Shaping a nanobody against the nematode protein Y39B6A.34

The target is Y39B6A.34, a mitochondrial COA8 family protein from Rhabditida. The site is a helical surface that mixes aromatic and small nonpolar side chains with charged ones.

Target, possibly a single domain: MSSISSSSSNVRMDRRFDWVGPPDNLSKIRKIMLRRVDNESELERQYRLAREELNQWNSDFWAEHNQLFDRQKSDFVERKQQELGRLEHVSANELSEFYRDFLNDRHVAMMAYNKEWYRRNLQLIWPALKVNVVRFFRMARR

Starting nanobody: QVQLVETGGGLVQPGGSLRLSCTASGFTGRRIFDTWYRQAPGKQRELVAVIIDDGTTTNYTDSVRGRFTISRDNTKNMVYLQMNSLKPEDTAVYYCNVGSSDSWGQGTQVTVSS

The two are predicted to dock like this:
Amino acid sequence: MSSISSSSSNVRMDRRFDWVGPPDNLSKIRKIMLRRVDNESELERQYRLAREELNQWNSDFWAEHNQLFDRQKSDFVERKQQELGRLEHVSANELSEFYRDFLNDRHVAMMAYNKEWYRRNLQLIWPALKVNVVRFFRMARR
Amino acid sequence: QVQLVETGGGLVQPGGSLRLSCTASGFTGRRIFDTWYRQAPGKQRELVAVIIDDGTTTNYTDSVRGRFTISRDNTKNMVYLQMNSLKPEDTAVYYCNVGSSDSWGQGTQVTVSS
């Protein structure tokens, strides 16, 4: 049980500052853990967790998308190499065909993602305003 | 392993309706979107409809927009495709996919002919 491995898995969070983790291997999006203000109200806690969840949701989407891309690209390359027999590498022209077809096929899903992304972000507007009011009055009282 | 079973296909006249169902089992991990695809004879498989997360956000390819509706029942782990105003061009084998999995079911045949 190595101290480095265990300590790295349970990195201490300095709640005075926002924390940004390493990029996820699939999504390339960094995990966030937002700072926790002193005497955090329930409203503030719910808002903080919702922002962290939105970031994770976005990371999950791109991880799923990128995994699909990688799998389909590998399948395409393998299929082309079998067809051509004589090439070790698929040409740039052939790869551009794959990229175009993949993007066209995924367009419908990407638009749905954009709609859901906007929906989730819009749902945070009202809580964000309420949190700003709470923090304004906290600062005014000292 | 993900196992996908599509049902509900059949033979219908133009203008008719069918409701496809998809049962997914064995899926693990995050499931951001579920999709319906179709493959007509001699053509590549194409995405038809997508539904995200718990079912509130959807989109469709242009050829089926306004006629097809994708939905999801999370309590039964089911994904549906309601197909209305069917046209001969909709004739294909329909496949579902959950969370961009590598697995495919056998599909369900939809045939629209007069």

Nothing here has been tested in an assay: structures and binding effects all come from a model. Numbering runs sequentially along each chain, rather than by an antibody scheme. Each step mutates the current lead, the best design so far, and is compared with it.

What do I32W in CDR1 and V50L and N59I in CDR2 do? Prediction: affinity falls sharply. The original residues touch the target's Phe61, Val108 and Ala112, among others. Extra bulk may crowd these spots, but the variant cannot be placed reliably.

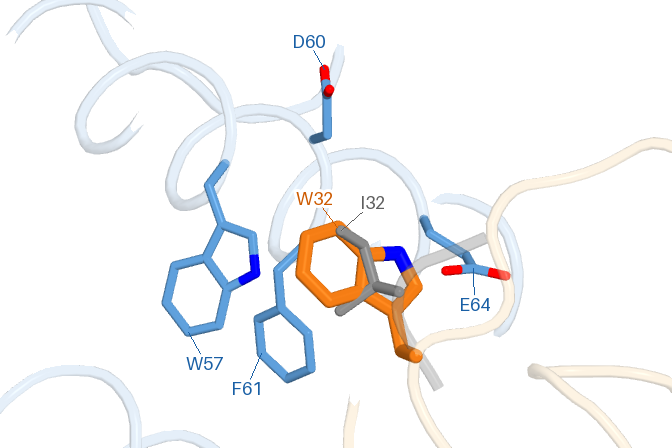
I32W near the target's Trp57, Asp60, Phe61 and Glu64, with the old side chain gray, the new one orange and target residues blue. These views use one predicted model apiece and draw its polar contacts as dashes; the description keeps to bonds found in a majority of the models.

How about I52Y in CDR2 with G99A in CDR3? Prediction: very harmful. The binder's Ile52 rests against the target's Ala112, Tyr113 and Glu116, while Gly99 grazes its Glu64. No dependable complex emerges to explain the loss.

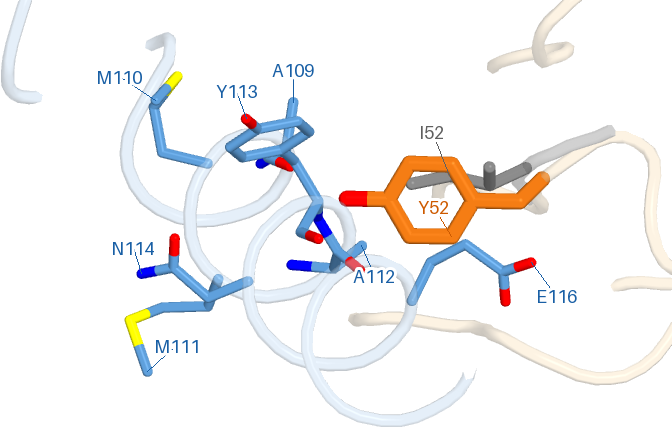
I52Y laid onto the earlier design's pose, near the target's Ala112, Tyr113 and Glu116.

What happens with D54S in CDR2 and G99Q? Prediction: the modelled interaction gets stronger, and both mutations enter the current lead. The binder's Asp54 had no steady partner, whereas Ser54 hydrogen-bonds to the target's Glu116, and Gln99 lies against its Glu64. Removing an acid near Glu116 plausibly eases repulsion, though either mutation could be responsible.

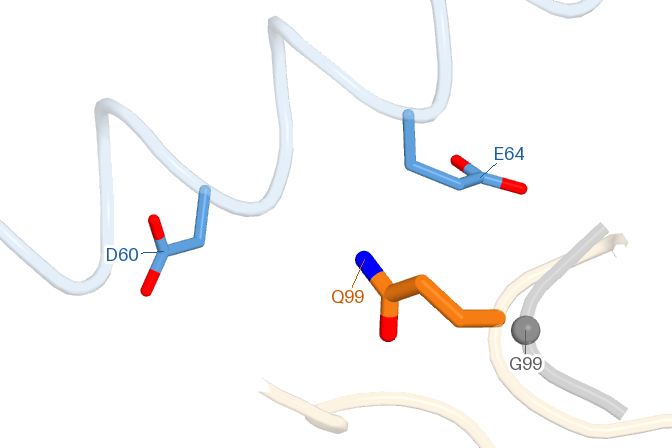
G99Q beside the target's Asp60 and Glu64.

And R30K in CDR1, together with S54Y and Q99D? Prediction: binding is greatly diminished. The binder's Arg30 forms salt bridges with the target's Glu53 and Asp60. Shorter lysine may miss them, and Asp99 could repel the target's Glu64, but the pose is too uncertain to tell.

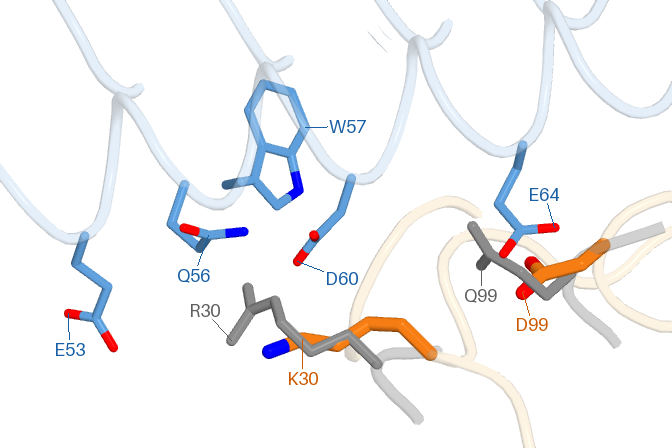
R30K and Q99D with the target's Glu53, Gln56, Trp57, Asp60 and Glu64.

Where do I32Q and Q99N leave the design? Prediction: it scores below the current lead. The binder's Gln32 keeps isoleucine's contacts and adds hydrogen bonds to the target backbone at Trp57 and Phe61. Asn99 still meets the target's Glu64, but neighboring Ser100 loses its bonds to Glu64 and Arg71, perhaps outweighing that gain.

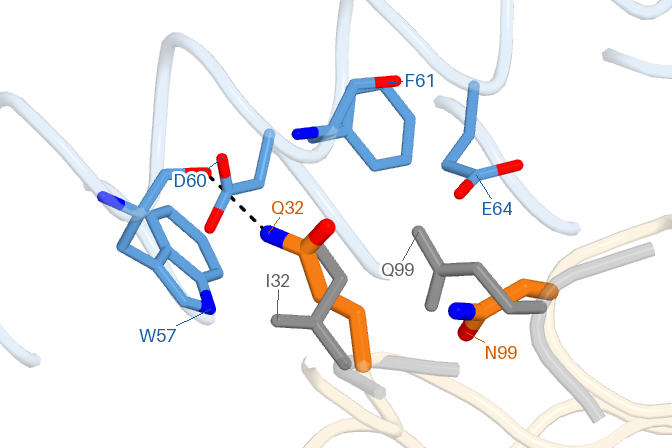
I32Q and Q99N with the target's Trp57, Asp60, Phe61 and Glu64.

What comes of F33Y in CDR1 plus N59V? Prediction: affinity falls. The binder's Tyr33 keeps its ring against the target's Phe61 and adds hydrogen bonds to Glu64 and Arg106. Val59 reaches the target's Met111 but gives up asparagine's bond to the Val108 backbone. These contacts do not clearly explain the decline.

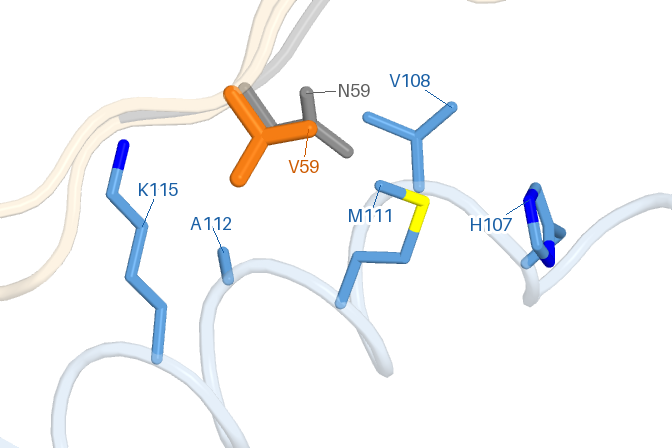
N59V near the target's Val108, Met111 and Ala112.

How does N59T fare alongside S100D in CDR3? Prediction: the modelled interaction gets much weaker. The binder's Thr59 also lacks that backbone bond. Asp100 gains a salt bridge with the target's Arg106 but abandons serine's contacts with Glu64, Leu68 and Arg71, possibly because Glu64 repels it.

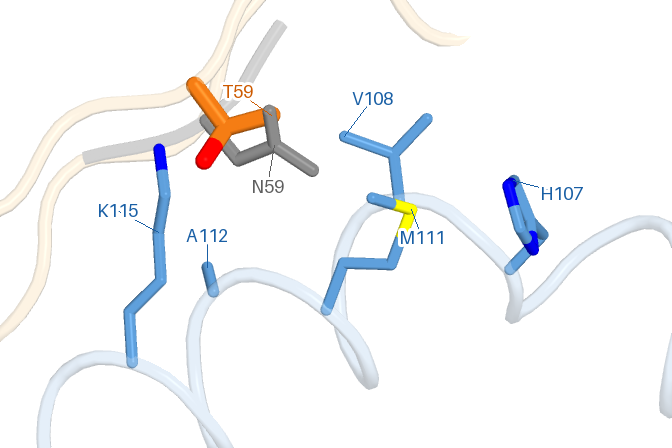
N59T near the target's Val108, Met111 and Ala112.

What about T57Y in CDR2, with Q99R and D102E in CDR3? Prediction: the variant scores far below the current lead. The binder's Arg99 and Glu102 form salt bridges with the target's Glu64 and Arg71, respectively. However, Tyr57 loses threonine's hydrogen bond to the target's Glu116, and Thr58 loses its backbone bond to Lys115, suggesting that CDR2 sits less well.

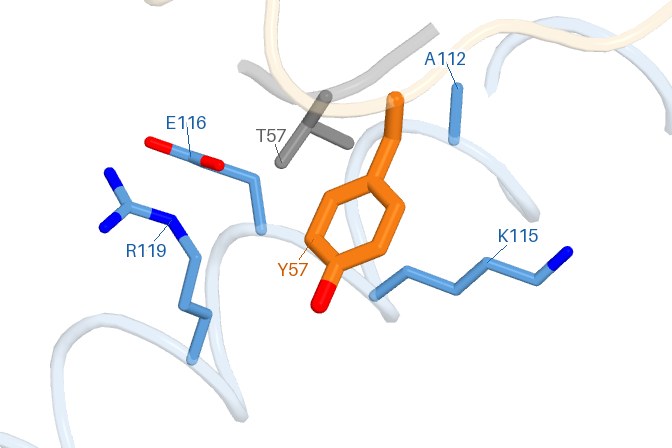
T57Y with the target's Ala112, Lys115, Glu116 and Arg119.

Does it matter if T56G in CDR2 joins Q99N? Prediction: affinity drops steeply. The binder's residue 56 only brushes the target either way, yet Ser54 loses its bond to the target's Glu116 and Ser100 its bond to Glu64. Glycine may loosen CDR2, while both Asn99 variants hint at a disturbed CDR3.

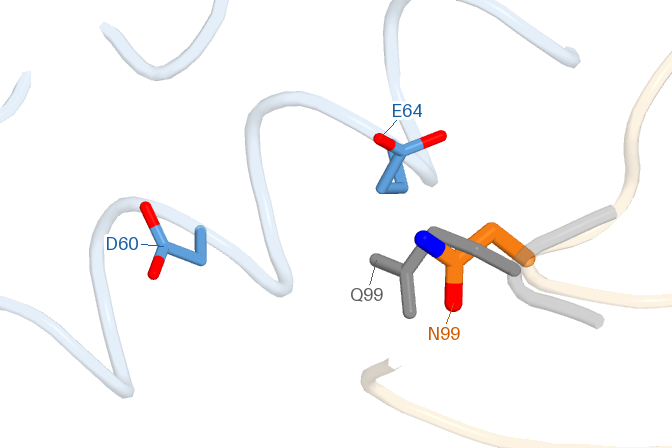
Q99N beside the target's Asp60 and Glu64.

What is the effect of N59R and Q99I? Prediction: strongly harmful. Arginine brings length and charge near the target's Val108 and Ala112, and isoleucine puts a nonpolar group by its Glu64. Without a trustworthy pose, the cause stays open.

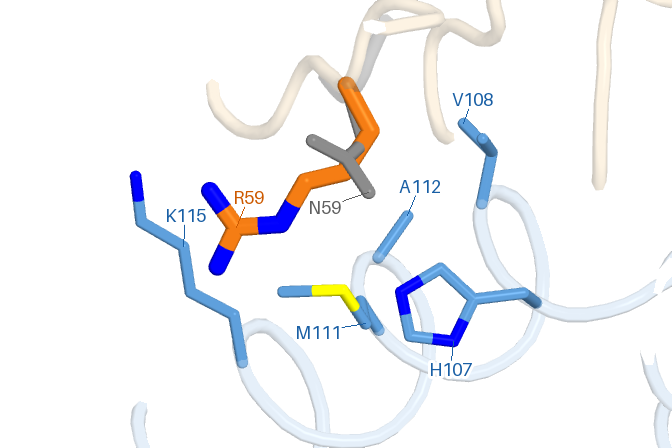
N59R near the target's Val108, Ala112 and Lys115.

What does I52M do alone? Prediction: it boosts binding, and is carried forward. In the current lead, the binder's Ile52 touches the target's Ala112 and Glu116. Met52 keeps both and reaches Trp57 and Tyr113, while the binder's Asp53 gains a hydrogen bond to Trp57. A flexible, unbranched chain seems to fit this aromatic patch better.

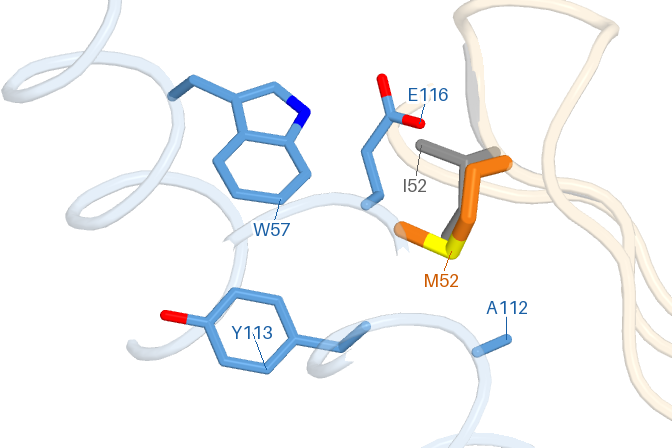
I52M among the target's Trp57, Ala112, Tyr113 and Glu116.

How does CDR2 take T56V, T57P and N59G? Prediction: binding is much diminished. The binder's Val56 makes no lasting contact, Pro57 loses the hydrogen bond to the target's Glu116, and Gly59 only skims Val108 and Ala112. Both polar bonding and close packing appear to suffer.

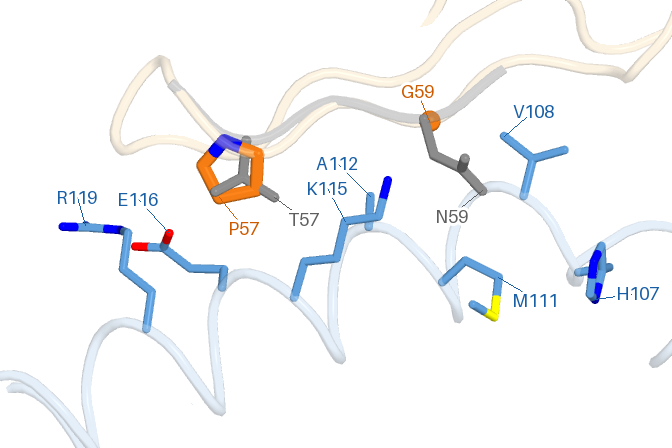
T57P and N59G with the target's Val108, Ala112, Lys115 and Glu116.

What follows from D53W in CDR2, T57E and S100E? Prediction: the design scores far lower, with no reliable placement. D53W removes a salt bridge with the target's Arg120. The new glutamates replace hydrogen-bond partners of the target's Glu116 and Glu64, so repulsion may contribute.

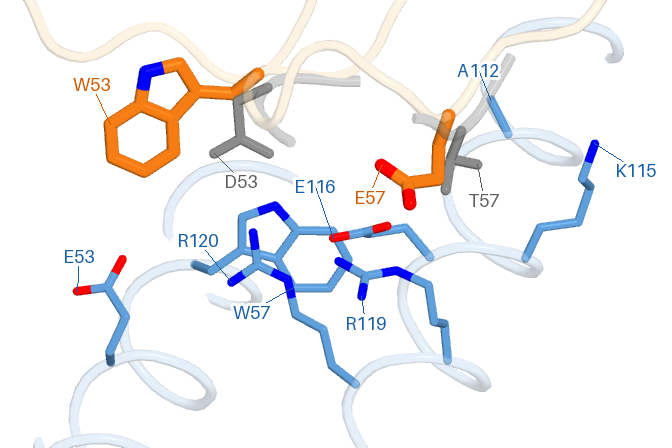
T57E and D53W with the target's Trp57, Glu116 and Arg120.

What if CDR2 receives V50G, S54P and T58I? Prediction: the modelled interaction weakens greatly. The binder's Gly50 largely vacates the target's Val108, Ala109 and Ala112, and Phe33 moves there from the target's Phe61, perhaps filling the gap. Pro54 loses the bond to the target's Glu116, although Ile58 keeps its backbone bond to Lys115.

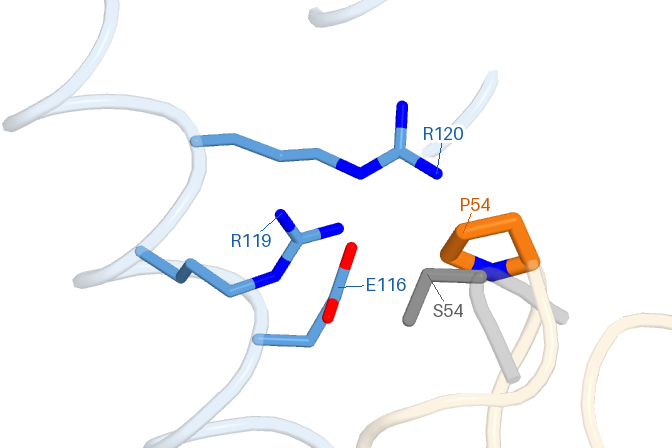
S54P near the target's Glu116, Arg119 and Arg120.

How do I32G and D53E compare? Prediction: affinity falls a long way. The binder's Gly32 gives up nearly all of isoleucine's contact with the target's Trp57, Asp60 and Phe61. Its new glutamate loses the salt bridge to the target's Arg120 and approaches the target's own Glu53, so keeping the charge does not preserve the pairing.

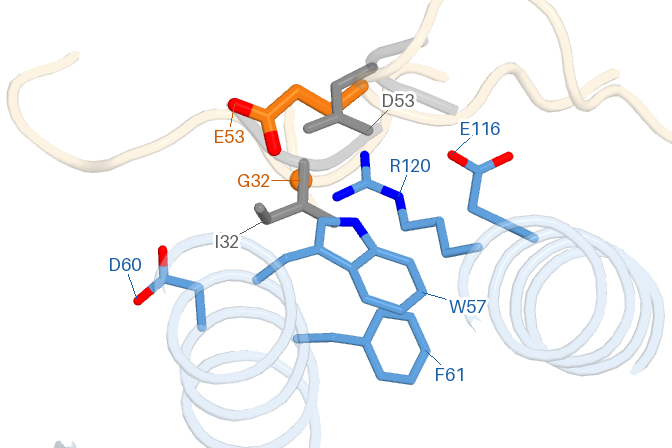
D53E and I32G with the target's Trp57, Phe61 and Arg120.

And D53T by itself? Prediction: harmful. The binder's Thr53 retains neither the hydrogen bond to the target's Trp57 nor the salt bridge to Arg120, and Met52 slips off Trp57. Aspartate apparently earns its place despite the target's nearby Glu116.

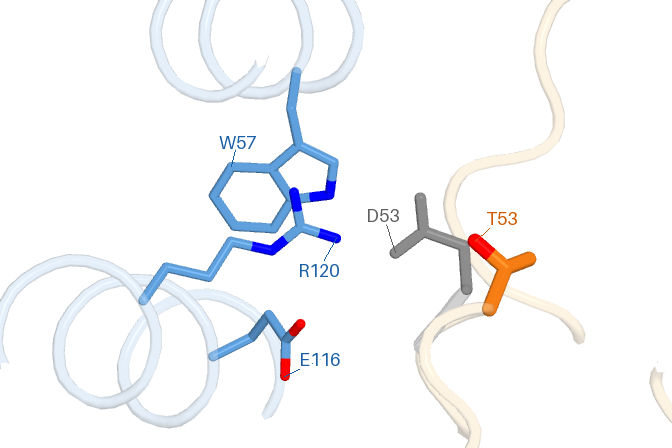
D53T with the target's Trp57, Glu116 and Arg120.

What do F33Y, T58S and N59A do together? Prediction: affinity rises, and all three are kept. The binder's Tyr33 again bonds to the target's Glu64 and Arg106, Ser58 preserves the backbone bond to Lys115, and Ala59 nestles against Met111 and Ala112. Ala59 also lacks the bond to the target's Val108, so that bond looks dispensable. Since F33Y scored lower when paired with N59V on an earlier lead, its context may matter, and no single mutation can take the credit.

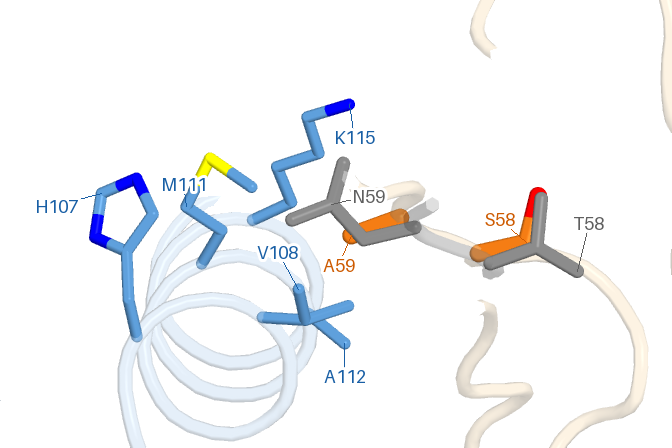
N59A and T58S with the target's Met111, Ala112 and Lys115.

This is the best design overall, predicted to bind far better than the start through a confidently modelled interface. It carries F33Y, I52M, D54S, T58S, N59A and G99Q.

Final nanobody: QVQLVETGGGLVQPGGSLRLSCTASGFTGRRIYDTWYRQAPGKQRELVAVIMDSGTTSAYTDSVRGRFTISRDNTKNMVYLQMNSLKPEDTAVYYCNVQSSDSWGQGTQVTVSS

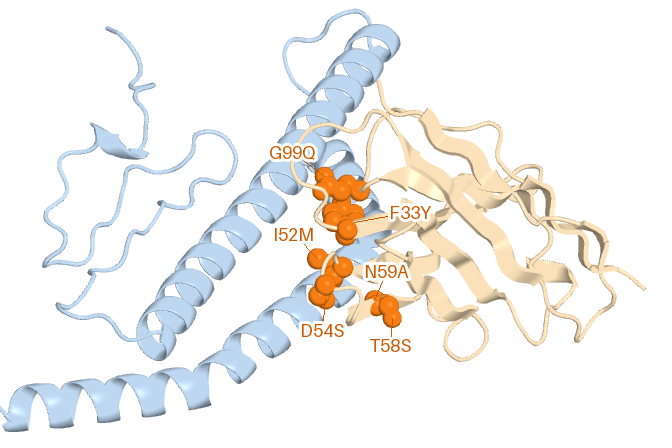
The final complex, with the target pale blue, the binder pale orange and side chains that differ from the start as orange spheres.

The predictions favor a nonpolar center: the binder's Ile32 and Tyr33 against the target's Phe61, Val50 over Val108 and Ala109, flexible Met52 reaching Trp57 and Tyr113, and small Ala59 by Met111 and Ala112. Around it, they favor the binder's Arg30 facing the target's Glu53 and Asp60, Asp53 facing Arg120, and Asp102 facing Arg71. Neutral polar side chains suit the target's other acids, with the binder's Ser54 and Thr57 at Glu116, and Tyr33, Gln99 and Ser100 at Glu64.

The predictions argue against new acids near those glutamates, glycine at packing positions, proline at binder positions 54 and 57, and large aromatics at 32, 52, 53, 54 or 57. Most of this advice rests on combined mutations; only methionine over isoleucine at 52 and aspartate over threonine at 53 are compared in isolation.